The target is a HEPN domain-containing protein from unclassified Roseateles.

Target sequence: MSCRDLLRQAKEQEASPEAHHRLLAGRAYYACYHRCQDWEKTLPHLGSVRPETKGVHQELIDRLRRPHKSCSPDQVKRSKWLGARLIELRNLRARADYQLEDELTEDEAELQVEMAEAVFNRCDWDRSQPR

Starting minibinder sequence: SEEERQRLKVELADLLDALEDAKYKLAQLRVQLRQAIREGASEEVQNRLKAQIKAVEARIATLRRQIAAVQRKLQ

Here is the predicted structure of the unmutated complex.
């Protein structure tokens, strides 16, 4: 078997529709994680992290769901909404990574993208609001 | 007044959250309809899903009008 044959086999494996959907689910979550990190910087103070929490992803989710008391009521509502959406995005990514025996469908990938777009829409809205 | 402006900002935040939630629900219903068609579900089941899609589309249109109205008050 030639080196070119080995490379062709790897490309065929990487091009499987299920593998593409798993990569999409992970990339959508990662994009939303970083967008929420940036959005959080607009708050007067960061929210709190629970003492038992480990890992930077869960720390962000904790802070979003536990906003600081200095936040306005509308900031509190949006912060909690974003945290809930990150949990949902993370759960689908975890299913895609953990449940290799189950197929990750095109439908599931589409829903992940739709939720990621919702997160971006809610984060981007305030940038255009007049004073 | 500043109090009225803050109430409007809270209302706008609620409406924007509801809009994104409704858009996601619409995507879910469209996926469910595609699955029902693929699985050969009855015409009654498919028509019920189509009716739910139309209801959510109408809700989205209403939310967009409400958002526009609140935005005008905030100008």
């Amino acid at each position: 078997m030639s080196c070119r044959d080995l490379l062709r086999q790897a490309k065929e494996q990487e091009a499987s529709p299920e593998a593409h959907h798993r990569l999409l689910a992970g990339r959508a979550y990662y994009a939303c994680y970083h967008r929420c990190q940036d959005w959080e910087k607009t708050l007067p103070h960061l929210g709190s992290v629970r003492p038992e929490t480990k890992g930077v992803h869960q720390e962000l989710i904790d802070r979003l769901r536990r906003p600081h008391k200095s936040c306005s009521p509308d900031q509190v509502k949006r912060s909690k909404w974003l945290g809930a959406r990150l949990i949902e995005l993370r759960n689908l990514r975890a299913r895609a990574d953990y449940q290799l025996e189950d197929e990750l469908t095109e439908d599931e990938a589409e829903l992940q993208v739709e939720m990621a777009e919702a997160v971006f829409n809610r984060c981007d809205w305030d940038r255009s609001q007049p004073r | 007044s500043e109090e009225e402006r803050q109430r409007l900002k809270v209302e706008l935040a609620d409406l924007l959250d509801a809009l994104e939630d409704a858009k996601y629900k619409l995507a879910q219903l469209r996926v469910q309809l595609r699955q029902a068609i693929r699985e050969g579900a009855s015409e009654e089941v498919q028509n019920r899903l189509k009716a739910q899609i139309k209801a959510v589309e109408a809700r989205i249109a209403t939310l967009r009008r409400q958002i526009a109205a609140v935005q005008r008050k905030l100008q």

All structures and effects on binding described here are computational predictions, and none has been measured.

The first mutant carries K9Y, A13D and D17L and is predicted to bind far worse than the starting design. It cannot be placed reliably on the target, so only the original contacts offer clues. Binder D17 lies against target W81 and forms a salt bridge with target R122, which leucine cannot do. A13D puts a carboxylate where alanine meets target D74, a likely source of repulsion, while binder K9 only grazes that residue. The starting design remains the parent sequence.

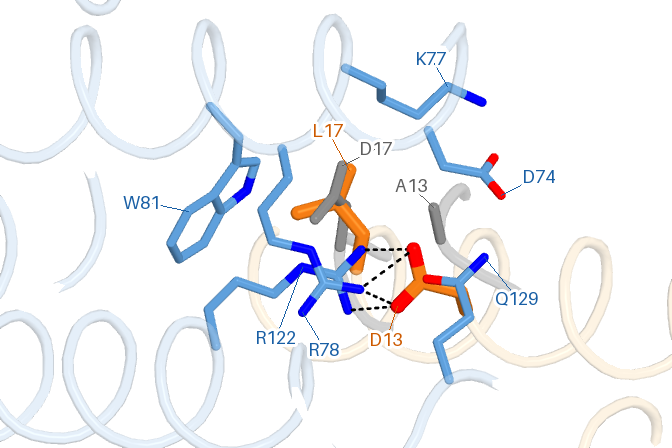
A13D and D17L near target D74, W81 and R122, with old side chains in gray, new ones in orange and target residues in blue. Dashes in these pictures mark polar contacts in a single prediction; some don't hold up in repeat predictions, and the text doesn't count them.

With V10F, L16A and D17E, predicted binding is greatly reduced. No dependable pose emerges. In the parent sequence, V10 rests against target P73, D74 and K77, and L16 against target R122 and W125. Phenylalanine may crowd the first site, and although D17E preserves the charge, its extra methylene could misalign the salt bridge.

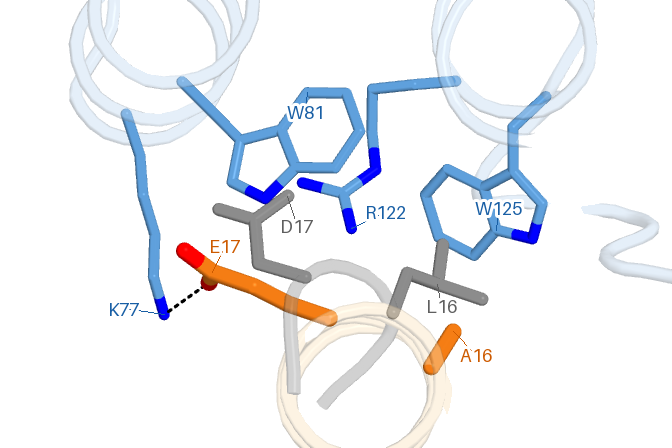
D17E and L16A beside target W81, R122 and W125.

The mutant combining A13I, D21L and R34Q is expected to be a much weaker binder. Its position on the target is uncertain, but it removes two charged side chains that have clear partners. Binder D21 hydrogen-bonds to target W81 and pairs with target R85, while binder R34 pairs with target D107 and E110. Neither replacement can form a salt bridge, and isoleucine adds nonpolar bulk beside target D74.

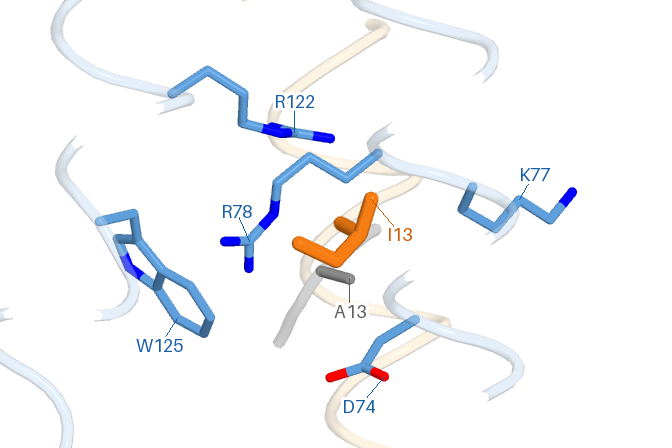
A13I among target D74, K77, R78 and W125.

E20Q, R34Y and R38K together also sharply reduce predicted binding, leaving no well-defined complex. In the parent sequence, E20 hydrogen-bonds to target N121, and both R34 and R38 pair with target D107. Glutamine can still form hydrogen bonds and lysine stays positive, so R34Y is the largest chemical change, although its effect is not isolated.

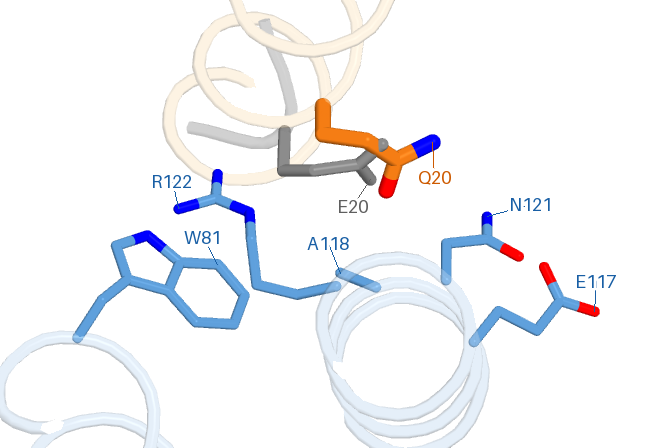
E20Q with target W81, A118, N121 and R122.

Predicted binding is essentially unchanged by Q6K, L16Y and E20L. The binder nevertheless adopts a different pose, in which its L20 lies against target E114 and M115, its Y16 has no persistent partner, and its K6 only brushes target Q129. The new nonpolar contact may offset the lost hydrogen bond to target N121. These mutations are not carried forward.

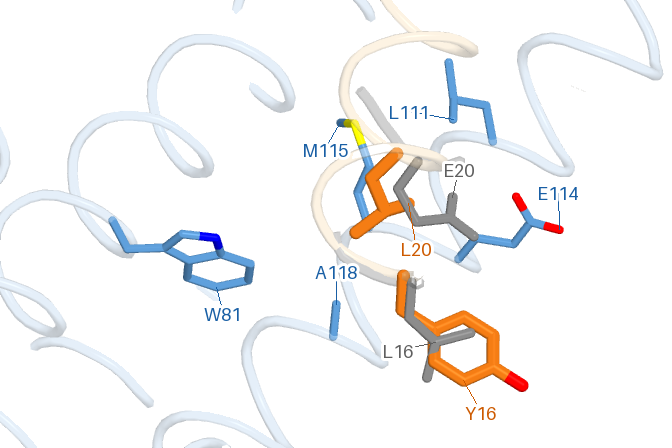
E20L and L16Y with target W81, E114 and M115, the old binder superimposed on the new pose.

A mutant bearing L12Y, V31A and Q35E is predicted to bind much worse. With no reliable pose, the explanation is tentative. V31A shortens a side chain that covers target D107 and L111, and Q35E brings a negative charge close to that same aspartate. Binder L12 makes only marginal contact with target W125 and Q129.

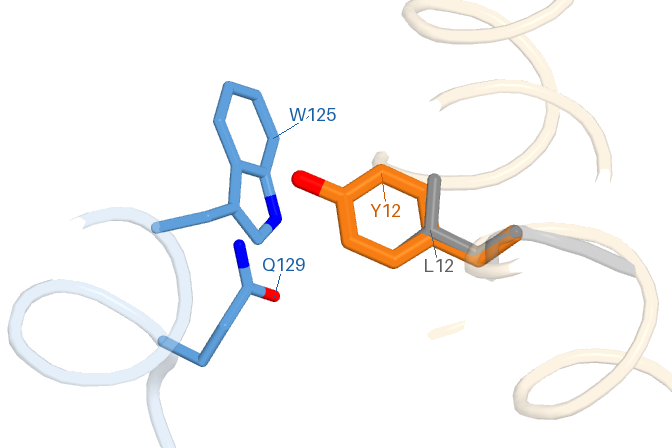
L12Y near target W125 and Q129, with the mutant superimposed on the earlier pose.

Introducing A13R, D17F and Y24I improves predicted binding. The pose shifts, and binder R13 forms a salt bridge with target D74 and lies against target W125, despite the nearby positive charge of target R78. Binder F17 packs against target R122 and W125, with a backbone hydrogen bond to the arginine, while the smaller I24 meets target W81, E114 and M115.

Target R122, formerly paired with binder D17, now pairs with binder E20 and D21. Binder K23 also gains contact with target E114, although D14 loses its bridge to target K77. The gain plausibly comes from covering exposed tryptophan surface while keeping the arginine's charge satisfied, but no single mutation can be credited. All three enter the parent sequence.

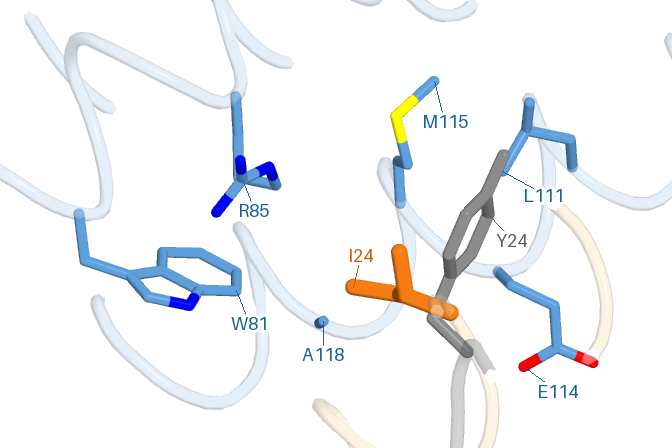
Y24I among target W81, L111, E114 and M115.

Against this new parent sequence, L12D, R13K, E20L and A27V are expected to give a far weaker binder. In a shifted pose, binder L20 reaches target M115 and V27 meets target E108 and L111. However, K13 lacks the bridge to target D74 and scarcely reaches target W125, which binder L16 and F17 also leave. The new contacts apparently do not compensate for uncovering this tryptophan.

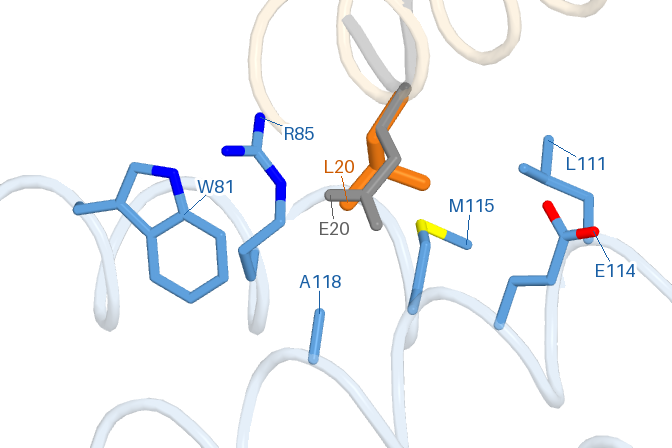
E20L near target M115 and A118, with the old binder superimposed on the new pose.

Predicted binding falls steeply with L12N, E20I and D21S, and the mutant has no trustworthy placement. Binder L12 has no lasting contact to lose, but E20 and D21 are the two carboxylates paired with target R122. Removing both probably leaves that arginine without a countercharge.

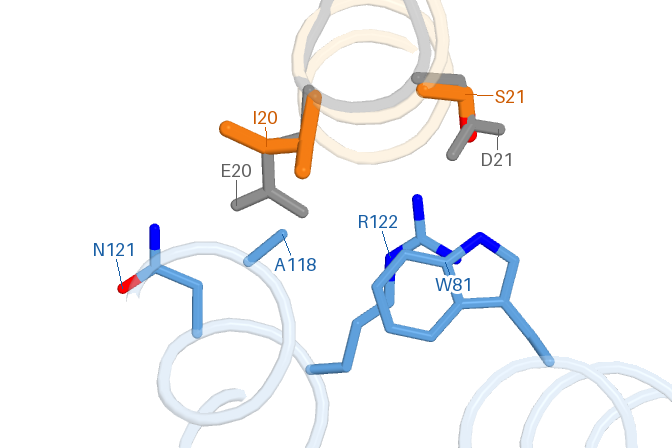
E20I and D21S beside target W81, N121 and R122, with the mutant overlaid on the earlier pose.

The combination of F17D, E20F, D21Y and V31H is predicted to bind far worse. The binder moves, setting F20 against target R85, E114, M115 and A118 and letting H31 hydrogen-bond to target R95 and D102. Binder Y21 keeps the hydrogen bond to target W81 but cannot form a salt bridge with target R122, which D17 hardly reaches. Lost contacts with target D74 and W125 probably add to the cost.

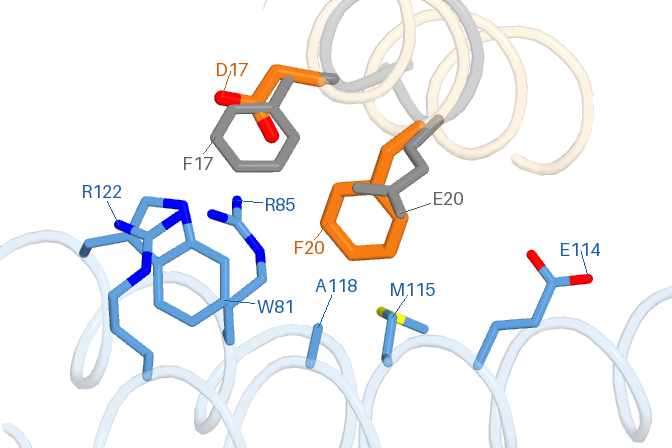
E20F and F17D with target R85, M115 and R122, the old binder overlaid on the new pose.

F17I, R30Q and R34W likewise yield what is expected to be a much weaker binder. Binder I17 retains contact with target W125 but not R122, suggesting that a branched side chain spans the two less well than a flat ring. Binder W34 still touches target T105 but gives up the bridge to D107, and position 30 stays peripheral. The bonds from binder R13 to target D74 and from binder D21 to target W81 also disappear.

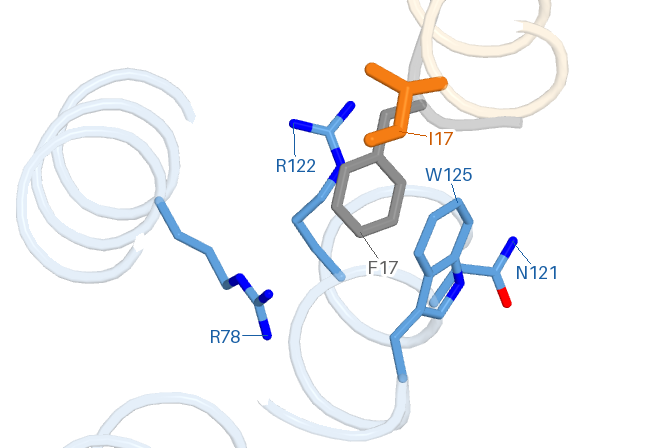
F17I among target R78, R122 and W125.

For R13S, A27Y and R34E, predicted binding is reduced, though less severely. Binder S13 still touches target W125 but loses the bridge to D74, and binder E34 hydrogen-bonds to target T105 while facing the like charge of D107. Binder Y27 spreads across target E110, L111 and E114, which may soften these electrostatic losses, although V31 no longer reaches target L111.

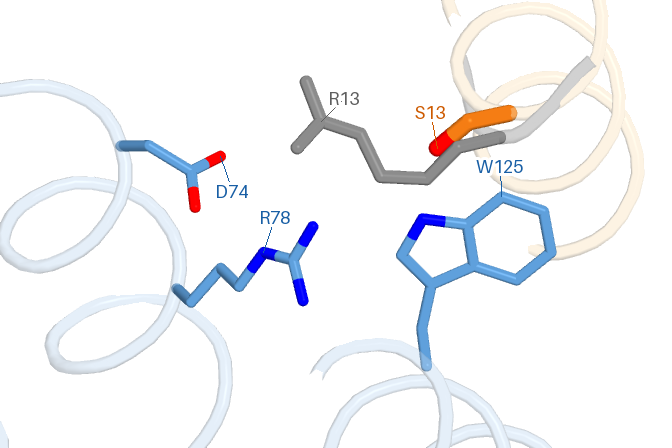
R13S with target D74, R78 and W125.

The mutant with R13K, E20I, K23R and R30Y is predicted to bind much worse. Binder R23 preserves the bridge to target E114, and Y30 makes no stable contact. Lysine at position 13 again fails to pair with target D74, so positive charge alone seems insufficient there. With the pose shifted and binder I20 touching only target A118, D21 also releases target R122, leaving it without either of its salt bridges.

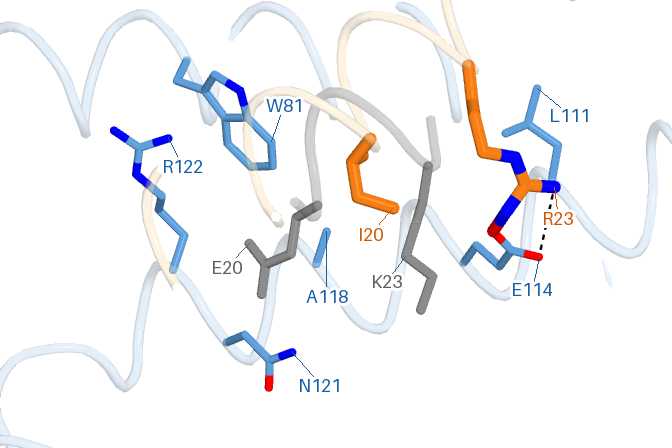
E20I and K23R near target E114, A118 and R122.

D21Q, Q28Y, R30Q and L74M greatly reduce predicted binding, and no reliable pose is found. Glutamine at binder position 21 cannot balance the charge of target R122, and tyrosine may be too bulky where binder Q28 hydrogen-bonds to target E88. Binder R30 and L74 have little or no contact with the target, making them less likely causes.

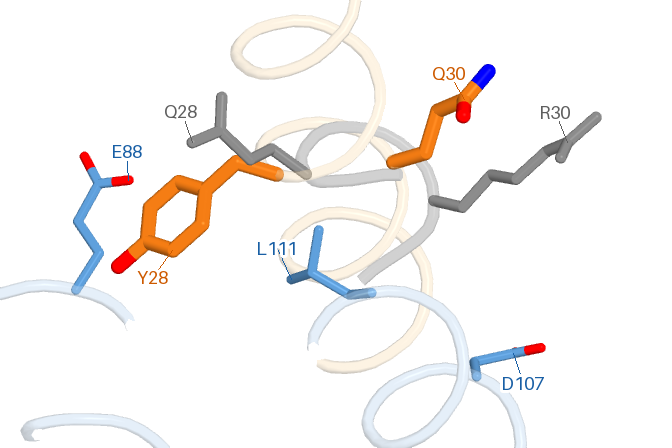
Q28Y and R30Q beside target E88, D107 and L111.

A far weaker binder is also expected from E20Q, D21L and R34H. Binder Q20 keeps the hydrogen bond to target N121 and L21 rests on target W81, but neither pairs with target R122. Binder H34 only skims target T105 and D107, and R13 loses target D74. Retaining some packing and a hydrogen bond appears not to make up for salt bridges lost along the whole helix.

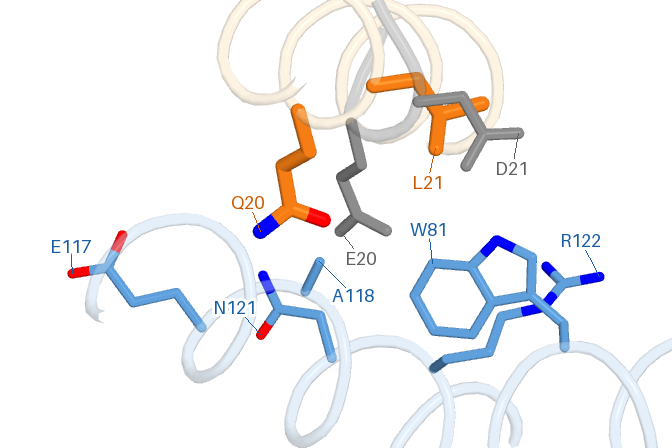
E20Q and D21L with target W81, N121 and R122.

When R13N, D21I and I24K are combined, predicted binding is strongly reduced. The complex is too uncertain to assign new contacts. The first two mutations remove charges that pair with target D74 and R122. The third places a charge against the largely nonpolar side chains of target W81 and M115, where shedding its water would probably be costly.

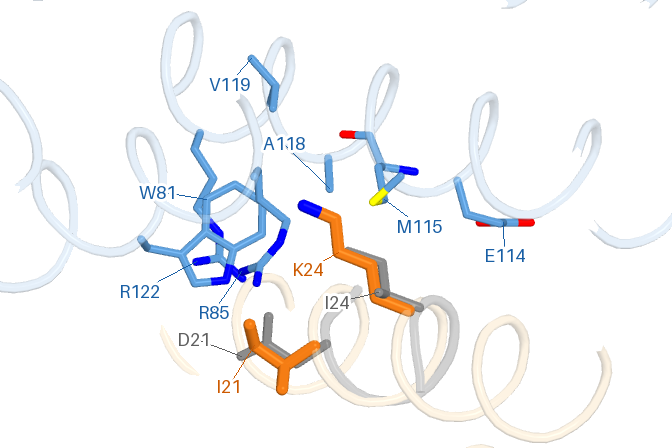
I24K and D21I near target W81, M115 and R122, with the mutant placed on the earlier pose.

The mutant carrying K23R, Q28K and R38E is predicted to bind better. Binder K28 replaces a hydrogen bond to target E88 with a salt bridge and still lies along target L111, though it sits near the like charge of target R85. Binder R23 maintains the pairing with target E114, and position 38 has no persistent contact before or after. The new bridge is the most evident explanation, but Q28K is not tested alone. This mutant becomes the parent sequence.

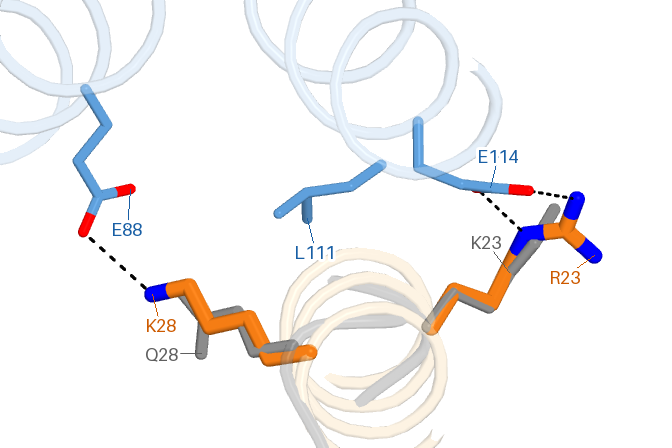
Q28K and K23R beside target E88, L111 and E114.

With R5Q, R13L, F17Q and I24K, the design is predicted to bind far worse and has no credible pose. Leucine cannot reproduce the bridge from binder R13 to target D74, and glutamine lacks the ring that F17 sets against target R78, R122 and W125. Lysine again replaces the hydrophobic side chain facing target W81 and M115. Binder R5, which only grazes target R131, probably matters less.

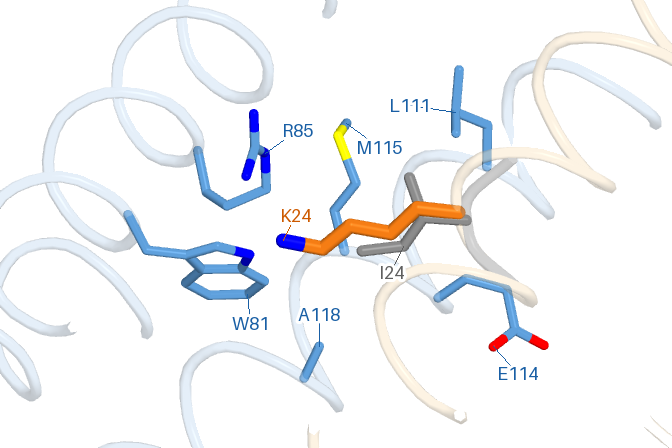
I24K among target W81, E114 and M115, with the mutant superimposed on the earlier pose.

L16S, E20G, R30K and E39A produce what is expected to be a stronger binder. Binder S16 keeps contact with target W125 and hydrogen-bonds to target N121, taking over a role of E20. Glycine at position 20 makes no lasting contact, and F17 loses its backbone hydrogen bond, but binder D21 still pairs with target R122. Positions 30 and 39 remain at or beyond the edge of the interface. Smaller side chains may let the helix settle more comfortably, although the contacts alone do not explain the gain. All four mutations are kept.

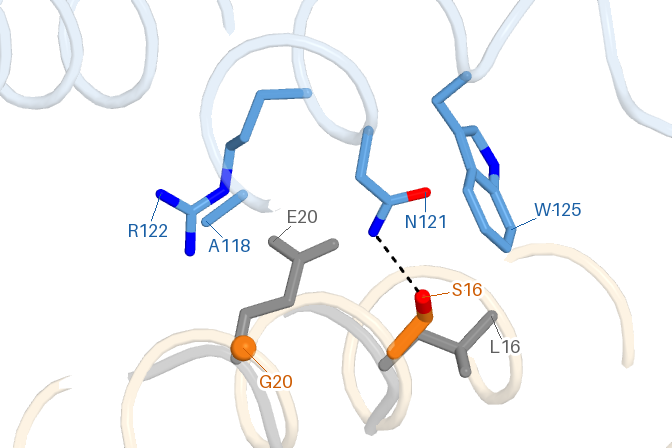
E20G and L16S with target A118, N121, R122 and W125.

This last mutant is the best design overall and is predicted to bind far better than the starting design, with a confidently modelled interface. It carries A13R, L16S, D17F, E20G, K23R, Y24I, Q28K, R30K, R38E and E39A.

Final sequence: SEEERQRLKVELRDLSFALGDARIKLAKLKVQLRQAIEAGASEEVQNRLKAQIKAVEARIATLRRQIAAVQRKLQ

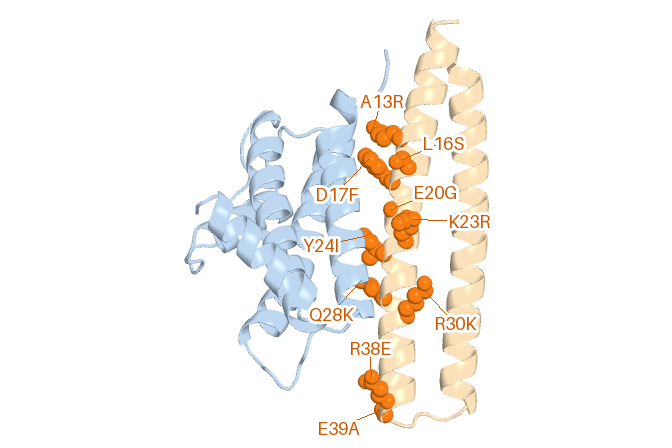
The final complex, with the target in pale blue, the binder in pale orange and side chains that differ from the start as orange spheres.

The predictions favor a binder that presents one helix with nonpolar side chains over the target's tryptophans and complementary charges along its length. An aromatic ring at binder position 17 covers target R122 and W125, and an aliphatic side chain at position 24 meets target W81 and M115. Between them, aspartate at position 21 engages both target W81 and R122. Binder A27 and V31 extend the packing to target L111, D107 and E108. Around these contacts, the favored design pairs arginines at positions 13, 23 and 34 with target D74, E114 and D107, respectively, and lysine at position 28 with target E88. Positions 16 and 20 can be small, at least when serine at 16 bonds to target N121 and D21 is retained.

The predictions disfavor replacing binder D21 or R34, exchanging R13 even for lysine, giving up the ring of F17, or putting lysine at position 24. Every mutant with such a change has reduced predicted binding, and none with a large hydrophobic residue at position 20 improves it. Because mutations are always made in groups, these preferences are inferences from recurring patterns. Taken together, they favor keeping target W81 and W125 covered and giving target R122 and the surrounding acidic residues oppositely charged partners.